A minibinder for a PilZ domain-containing protein from Succinivibrionaceae

The surface this binder covers on the PilZ domain-containing protein is a patchwork of loops and short stretches of strand, bearing both nonpolar and acidic side chains. The binder, 75 residues long, meets it with its first two helices and the loop between them. All structures and effects on binding here are computed, and none has been tested by experiment.

Target sequence: MSGNKERRTFIRVELPIECRVILKGSVYDAKCLDLSATGMSLLLKNGSLAVGDSIQVISDDADDMPHIDAQAKVVRVIDPRSCKYGIKFEE

Starting binder: NKLKLLAKILYAFLKAGVIKTKFQFRMTKRLIKRIIKNAKSKRVKKRGRIALAKIDGAPKKEVDKAIKKLIKAIN

Here is the predicted structure of the unmutated complex.
Amino acid sequence: MSGNKERRTFIRVELPIECRVILKGSVYDAKCLDLSATGMSLLLKNGSLAVGDSIQVISDDADDMPHIDAQAKVVRVIDPRSCKYGIKFEE
Amino acid sequence: NKLKLLAKILYAFLKAGVIKTKFQFRMTKRLIKRIIKNAKSKRVKKRGRIALAKIDGAPKKEVDKAIKKLIKAIN
């Protein structure tokens, strides 16, 4: 069992917005909880994800809100009971 | 205040260092465009247009400087 503590910190902004997760053609409802330049935390409203899953995250395109449309990889299951995940944006 | 939220996210992207990934470029451009659209201040709009014009071609330091000036004008 090994722990590896992150030394580099990216600024995270609370951003509770609705989004969709696309995994292998299936669409799941989700909520973005926070956002940084490299990733976000997601709360999945239905379905489940696993570490290593490649997903697309898309939010609504509202004029006065950020629009997320990104390819990402699931890098952490924060809480499997509440379906909370950490994801890292890909290239 | 929605403008300050957009600026906060833009600041988070700026402080991550080099804007390197396709996502970071797209998001930075999108944030600047929305700031321009939503700003009431002519100074904020002008600084936003300068930053947007530089992002695809100017050296990184010039882009970062323009983004910093935009954020300062909002705050």
């Amino acid at each position: 069992m090994s722990g590896n503590k992150e030394r580099r910190t990216f600024i995270r902004v609370e951003l509770p917005i609705e989004c969709r997760v696309i995994l292998k053609g299936s669409v799941y409802d989700a909520k973005c909880l926070d956002l940084s330049a490299t990733g976000m935390s997601l709360l999945l409203k239905n379905g489940s994800l696993a570490v290593g899953d490649s997903i697309q995250v898309i939010s609504d395109d509202a004029d006065d809100m950020p629009h997320i449309d990104a390819q990402a990889k699931v890098v952490r299951v924060i809480d499997p009971r509440s379906c909370k995940y950490g994801i890292k944006f890909e290239e | 205040n929605k403008l300050k939220l957009l600026a906060k996210i833009l600041y988070a992207f700026l402080k991550a260092g080099v804007i390197k990934t396709k996502f970071q470029f797209r998001m930075t451009k999108r944030l600047i465009k929305r700031i321009i659209k939503n700003a009431k201040s002519k100074r904020v709009k002008k600084r936003g247009r300068i930053a947007l014009a530089k992002i695809d071609g100017a050296p990184k330091k010039e882009v970062d400087k323009a983004i910093k000036k935009l954020i300062k004008a909002i705050n």

Each mutant is made from the incumbent, the best design so far, and compared with it. Mutations are always in the binder, and the target's residues are marked as such.

1. What does K15W + R34H do? K15 in helix 1 touches target I11, while R34 in helix 2 forms a salt bridge with target D61 and hydrogen bonds to the backbone of target A62 and M65. Result: The mutant ranks lower. W15 keeps the contact and bonds to the backbone of target T9. H34 bonds to the backbone from target D63 to M65, but the salt bridge is gone, a plausible cost that cannot be separated from the effect of W15.

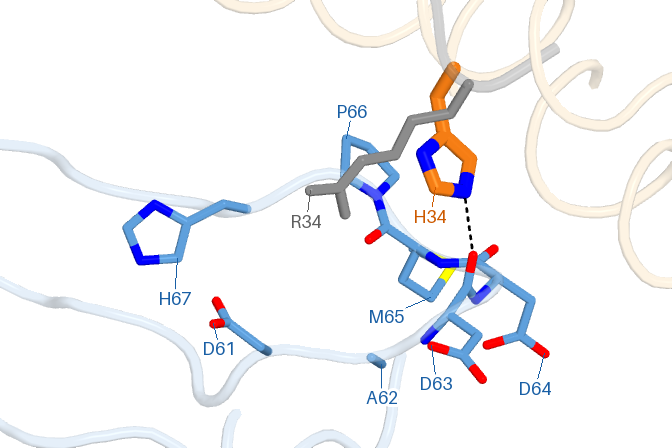
R34H beside target D61 to H67, with the old side chain gray, the new one orange and target residues blue, as in all close-ups. Dashes in these pictures mark polar contacts in a single prediction; only those that persist from model to model count as bonds in the text.

2. How does F13Y fare? F13 in helix 1 rests against target S36 and A37. Result: It comes out far behind in the prediction, and the binder cannot be placed reliably. Tyrosine adds only a hydroxyl, which suggests that the site has little room or no partner for a polar group.

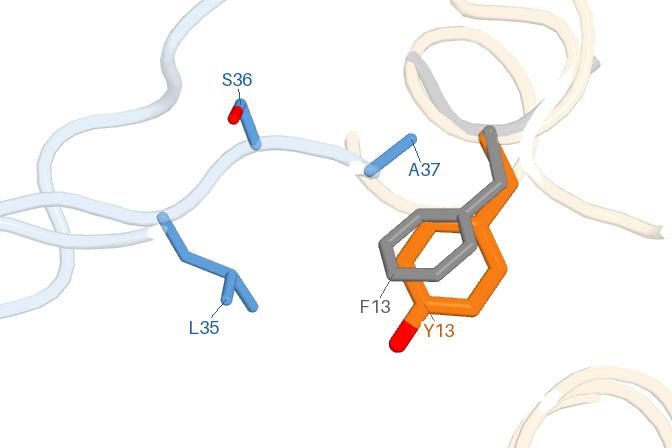
F13Y, overlaid on the earlier design's pose, with target L35, S36 and A37.

3. What about F13H + K22H? F13 lies on target S36 and A37, and K22, in the connecting loop, grazes target E91. Result: The pair ranks far lower, again without a dependable binding position. A polar ring at 13 is the likely problem, given the tyrosine result, though H22 may contribute.

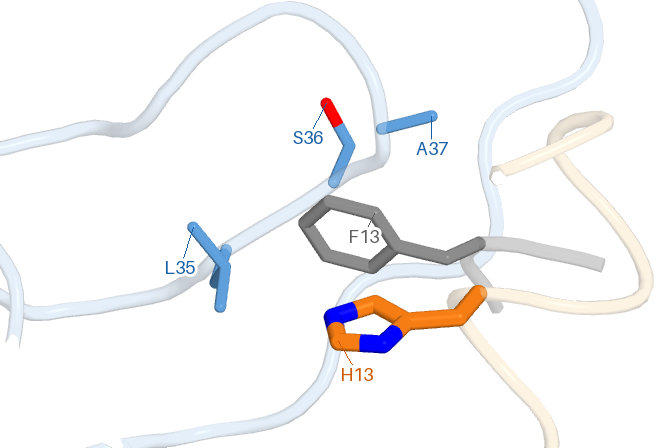
F13H with target L35, S36 and A37.

4. What follows from R30F + L31A in helix 2? R30 lies against target H67 and bonds to its backbone, and L31 just reaches target P66. Result: This mutant is predicted to bind much more weakly. F30 touches target M65, P66 and H67 but cannot donate a side-chain hydrogen bond, and A31 makes no lasting contact. Either loss could matter.

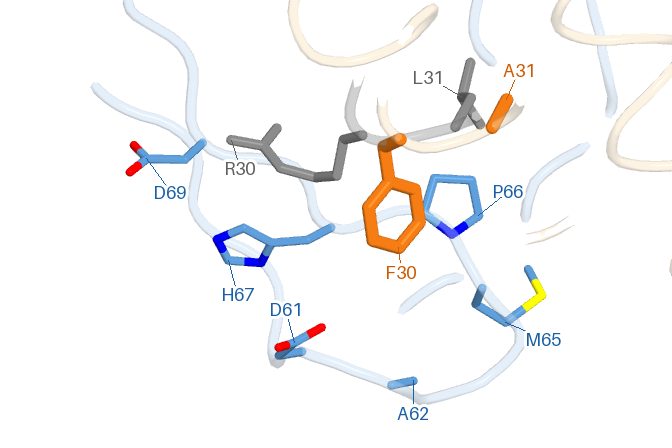
R30F + L31A near target D61, M65, P66, H67 and D69.

5. Where does I9L + M27F land? I9 in helix 1 contacts target V13, L15 and P66, and M27 in helix 2 contacts target P66. Result: It comes out ahead in the prediction and becomes the incumbent. L9 meets target V13, L35 and M65, while F27 spans target L35, P66 and I68. F13 also gains target L35, and F23 gains target I68. The nonpolar patch seems more fully covered, although neither mutation can be credited alone.

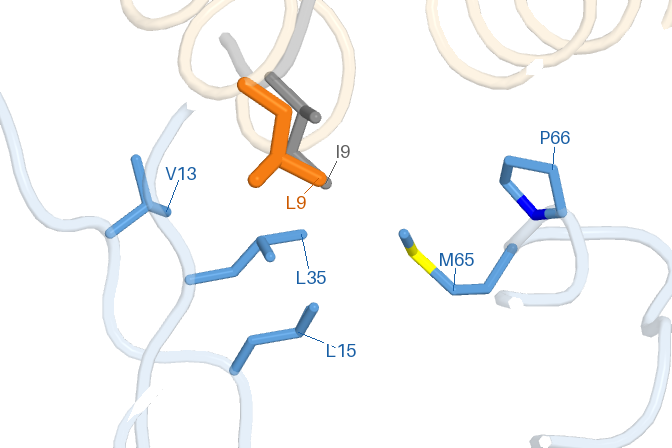
I9L among target V13, L15, L35, M65 and P66.

6. What is the effect of L3I + A7G? Neither of these helix 1 residues keeps steady contact with the target. Result: The ranking is essentially unchanged, and the incumbent stays. The new residues also remain off the interface, which probably explains the tolerance, even though R34 loses its bond to the backbone of target M65.

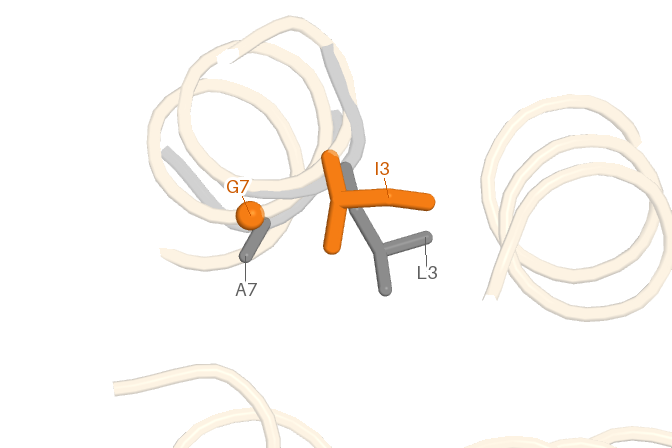
L3I + A7G, with no target residue near enough to be drawn.

7. What happens with Q24P? Q24, early in helix 2, touches target A37 and bonds to its backbone. Result: The mutation is computed to be favorable and joins I9L + M27F in the incumbent. P24 only brushes target A37, but R26 gains a salt bridge and a backbone hydrogen bond with target D69, and F27 reaches target H67. Proline often suits a helix's first turn and may help seat this one.

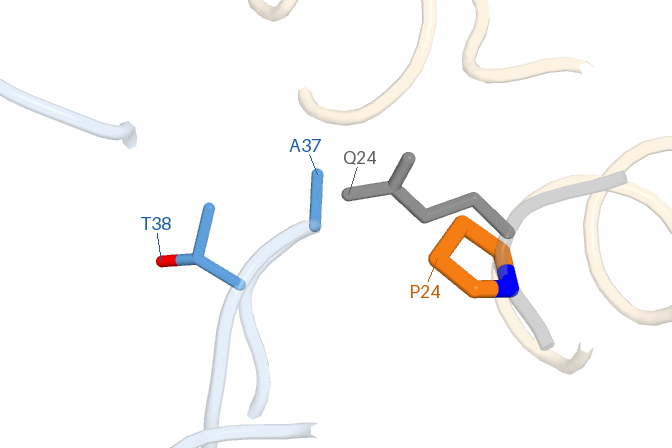
Q24P next to target A37 and T38.

8. How does F13L compare? F13 now covers target L35, S36 and A37. Result: Binding is predicted to be far weaker. Of these, L13 retains only A37, and helix 2 loses contacts with target H67 and D69. Taken with tyrosine and histidine, this suggests that the site needs a ring that is both broad and nonpolar.

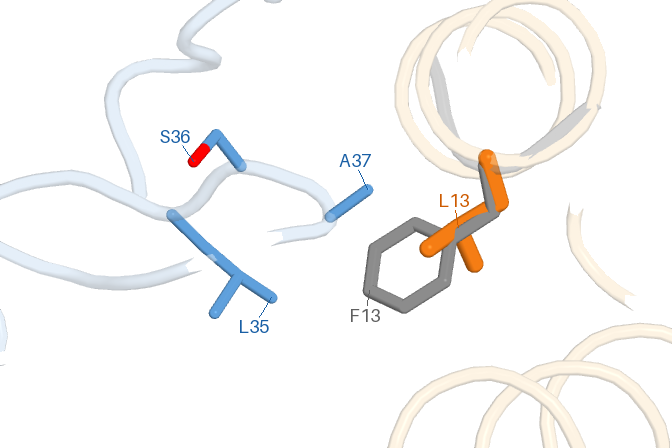
F13L with target L35, S36 and A37.

9. What does R34I change? R34 pairs with target D61, bonds to the backbone of target A62 and M65, and lies along target D63 to P66. Result: The mutant comes out behind in the prediction. I34 still touches target D64, M65 and P66 but makes none of the polar interactions. As with histidine, a shorter side chain without arginine's charge seems to serve this acidic loop less well.

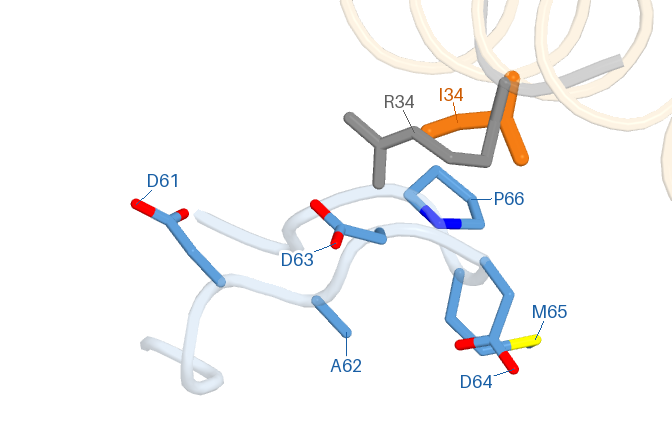
R34I along the target loop from D61 to P66.

10. How does L6Y turn out? L6 in helix 1 sits against target M65. Result: It ranks lower. Y6 keeps that contact and adds a backbone hydrogen bond to target D64, yet L9 loses target L35 and R34 loses its packing against target D63 and D64. The larger ring may displace its neighbors.

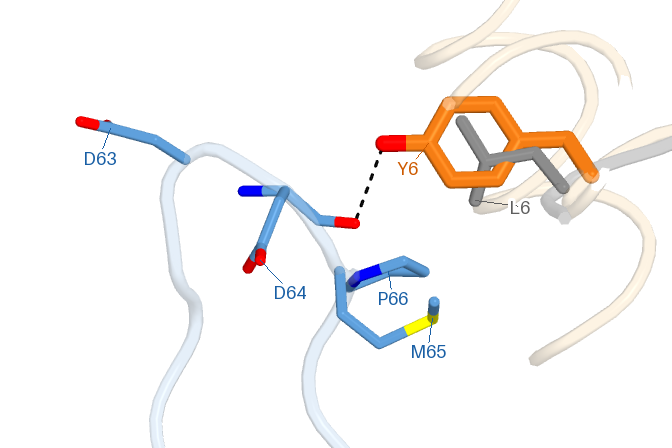
L6Y beside target D63, D64, M65 and P66.

11. What comes of I19A? I19, in the connecting loop, has only a glancing contact with target A37. Result: The mutation is computed to be unfavorable. A19 has no persistent target contact, and R34 slips off target D64. These small changes hardly explain the outcome, so isoleucine may be supporting the binder's own fold.

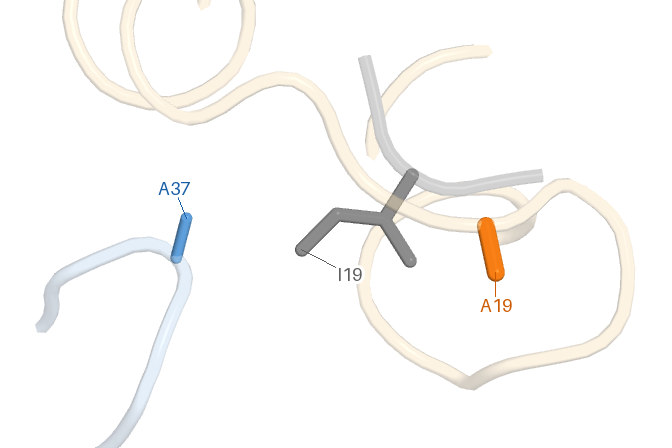
I19A near target A37.

12. Where does K22F + R30E stand? K22 rests on target E91. R30 now lies against target P66 and H67, bonds to the side chain and backbone of the latter, and forms a salt bridge with target D69. Result: The pair falls far behind in the prediction. F22 still touches target E91, while E30 loses arginine's interactions and brings a negative charge close to target D61. Repulsion is a likely factor, but the loss of lysine may add to it.

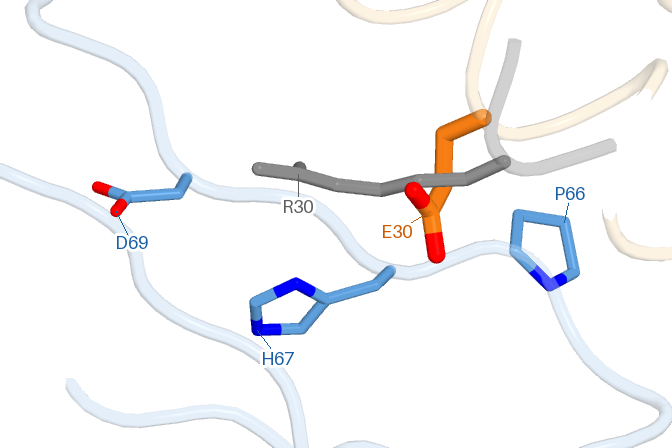
R30E with target P66, H67 and D69.

13. What does K8R + A12L do in helix 1? K8 touches target V13, and A12 touches target I11. Result: The mutant is predicted to bind much more weakly. R8 only skims target V13 and E14. L12 reaches target I11, V13, L35 and S36, but L5 and L6 lose target M65, and L9 loses target L35. Extra bulk at 12 may shift the helix, though R8 could share responsibility.

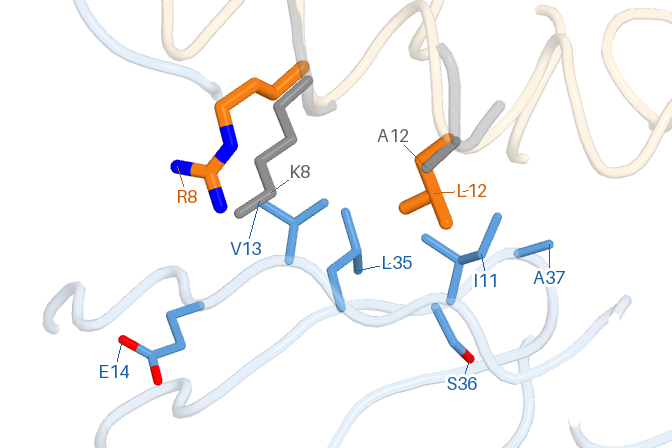
K8R + A12L near target I11, V13, E14, L35, S36 and A37.

14. How does L9K + A12S fare? L9 nestles among target V13, L35 and M65, and A12 meets target I11. Result: It ranks far lower, and the model finds no trustworthy placement. Putting a charge among nonpolar side chains is probably costly, but this pair alone cannot separate the two mutations.

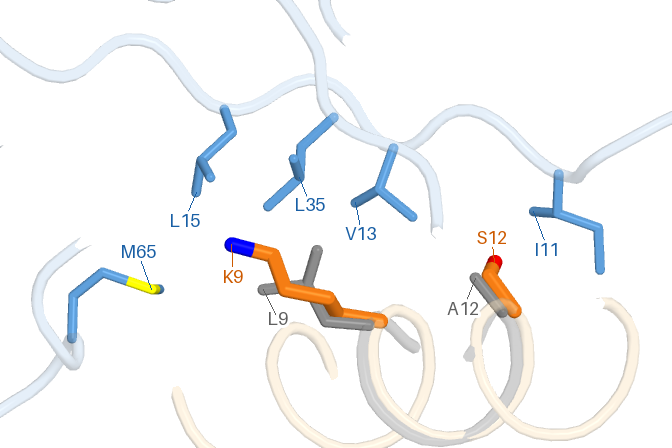
L9K + A12S, overlaid on the earlier design's pose, with target I11, V13, L15, L35 and M65.

15. What about F23V + P24L in helix 2? F23 contacts target I68, A70 and F89, while P24 lightly touches target A37. Result: The combination is computed to be strongly unfavorable. V23 keeps target F89 and makes a backbone hydrogen bond to target E91, but loses target I68 and A70. L24 lies against target A37. An underfilled site at 23 and the loss of proline could both contribute.

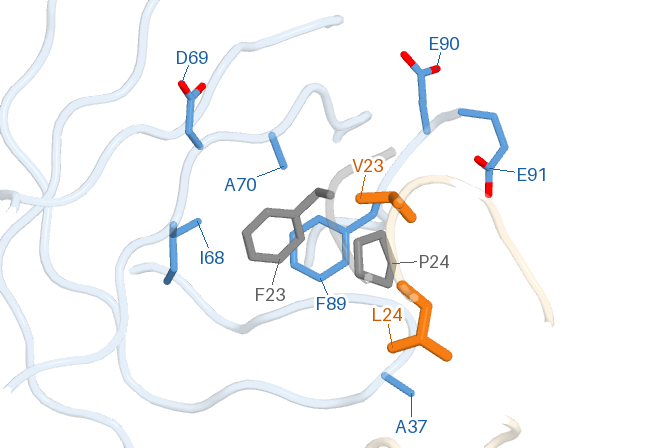
F23V + P24L with target A37, I68 to A70 and F89 to E91.

16. What does A12S do by itself? A12 is in contact with target I11. Result: The mutant comes out about level in the prediction, and the incumbent is retained. S12 keeps the contact and bonds to the backbone of target I11. A small side chain seems sufficient here, which points to L9K as the main problem in mutant 14.

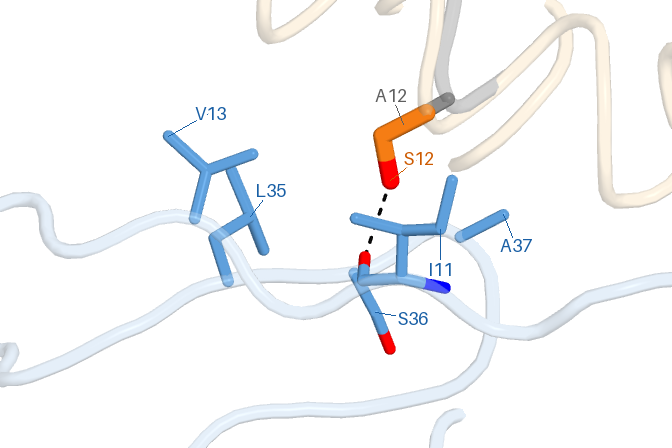
A12S near target I11, V13, L35, S36 and A37.

17. How does K22Y compare? K22 leans on target E91. Result: Predicted binding is weaker. Y22 scarcely reaches that glutamate, and both R26 and R30 lose their salt bridges with target D69. Lysine's positive charge may suit this acidic edge, consistent with the earlier histidine and phenylalanine mutants, although those carried other mutations too.

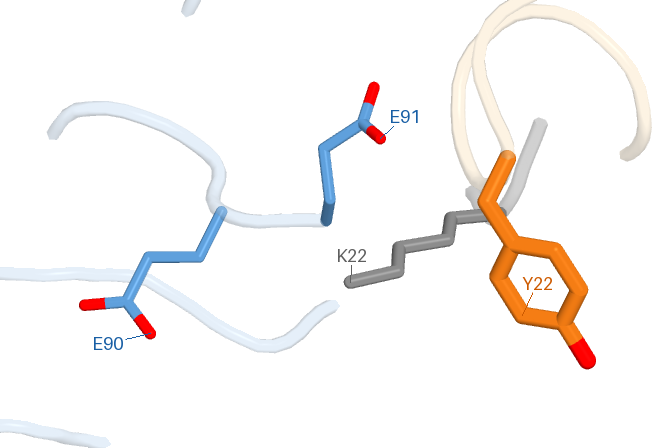
K22Y beside target E90 and E91.

18. What follows from R30S? R30 engages target P66, H67 and D69 through packing, hydrogen bonds and a salt bridge. Result: The mutant ranks far lower. S30 holds no steady contact, and helix 1 contacts rearrange. Since removing arginine is this costly without adding a negative charge, its reach and polar bonds probably matter in the phenylalanine and glutamate mutants too.

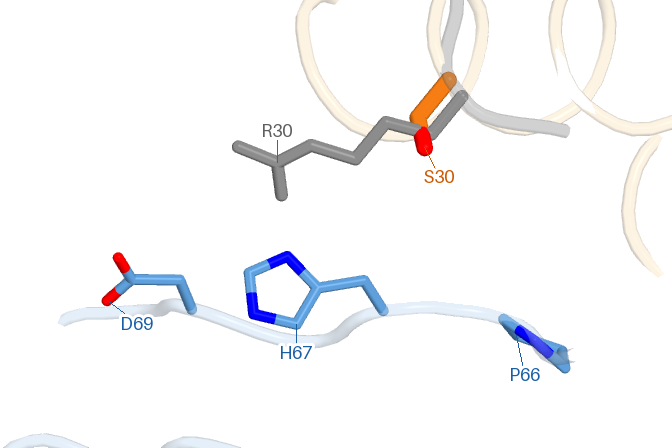
R30S with target P66, H67 and D69.

19. What is the effect of F23W? F23 sits against target I68, A70 and F89. Result: It comes out behind in the prediction. W23 preserves those contacts and bonds to the backbone of target D69, while F27 loses target H67. The contacts explain little, but with valine in mind, phenylalanine may simply be the best-fitting size tried.

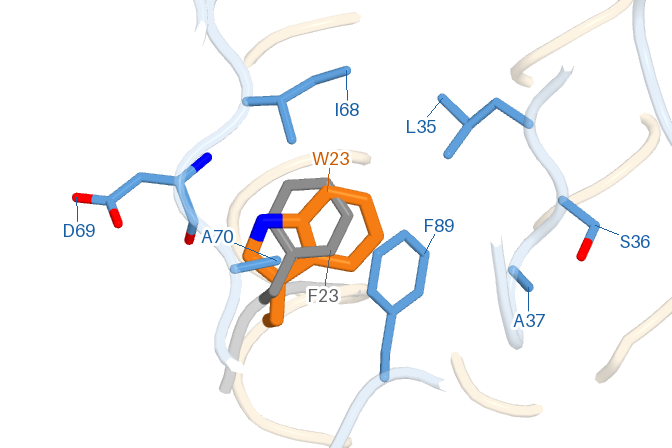
F23W with target L35 to A37, I68 to A70 and F89.

The best design overall carries I9L + Q24P + M27F. It ranks far higher than the starting binder, and its interface is modeled with confidence.

Final binder: NKLKLLAKLLYAFLKAGVIKTKFPFRFTKRLIKRIIKNAKSKRVKKRGRIALAKIDGAPKKEVDKAIKKLIKAIN

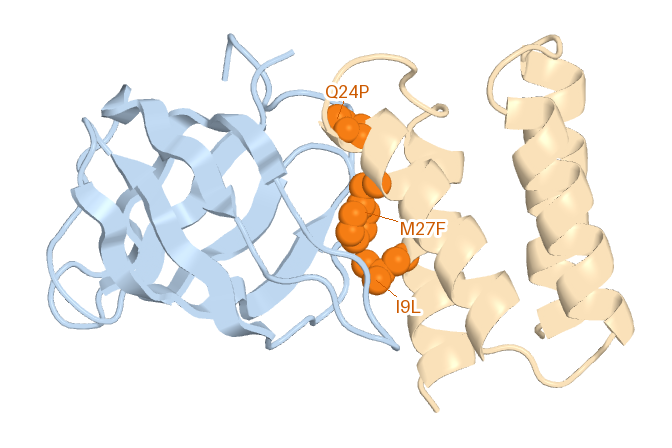
The final complex, with the target pale blue, the binder pale orange and side chains that differ from the start as orange spheres.

What does this target want from a binder? The predictions favor a closely fitted nonpolar center: leucine at 9 against target V13, L35 and M65, phenylalanine at 13 over target L35 to A37, phenylalanine at 23 against target I68, A70 and F89, and phenylalanine at 27 across target L35 and P66 to I68. They also favor leucine at 6, alanine or serine at 12, isoleucine at 19 and proline at 24.

Around that center, the modeled interface relies on long, positive side chains. R30 engages target H67 and D69, with R26 also pairing with the aspartate. R34 grips the loop from target D61 to P66, and K22 sits beside target E91.

The predictions argue against polar rings or leucine at 13, larger rings at 6 and 23, and replacing the basic residues at 22, 30 or 34. Mutants with paired changes also caution against charge at 9, bulk at 12 and a small residue at 23. An added hydrogen bond does not by itself improve predicted binding, particularly when neighboring contacts are lost.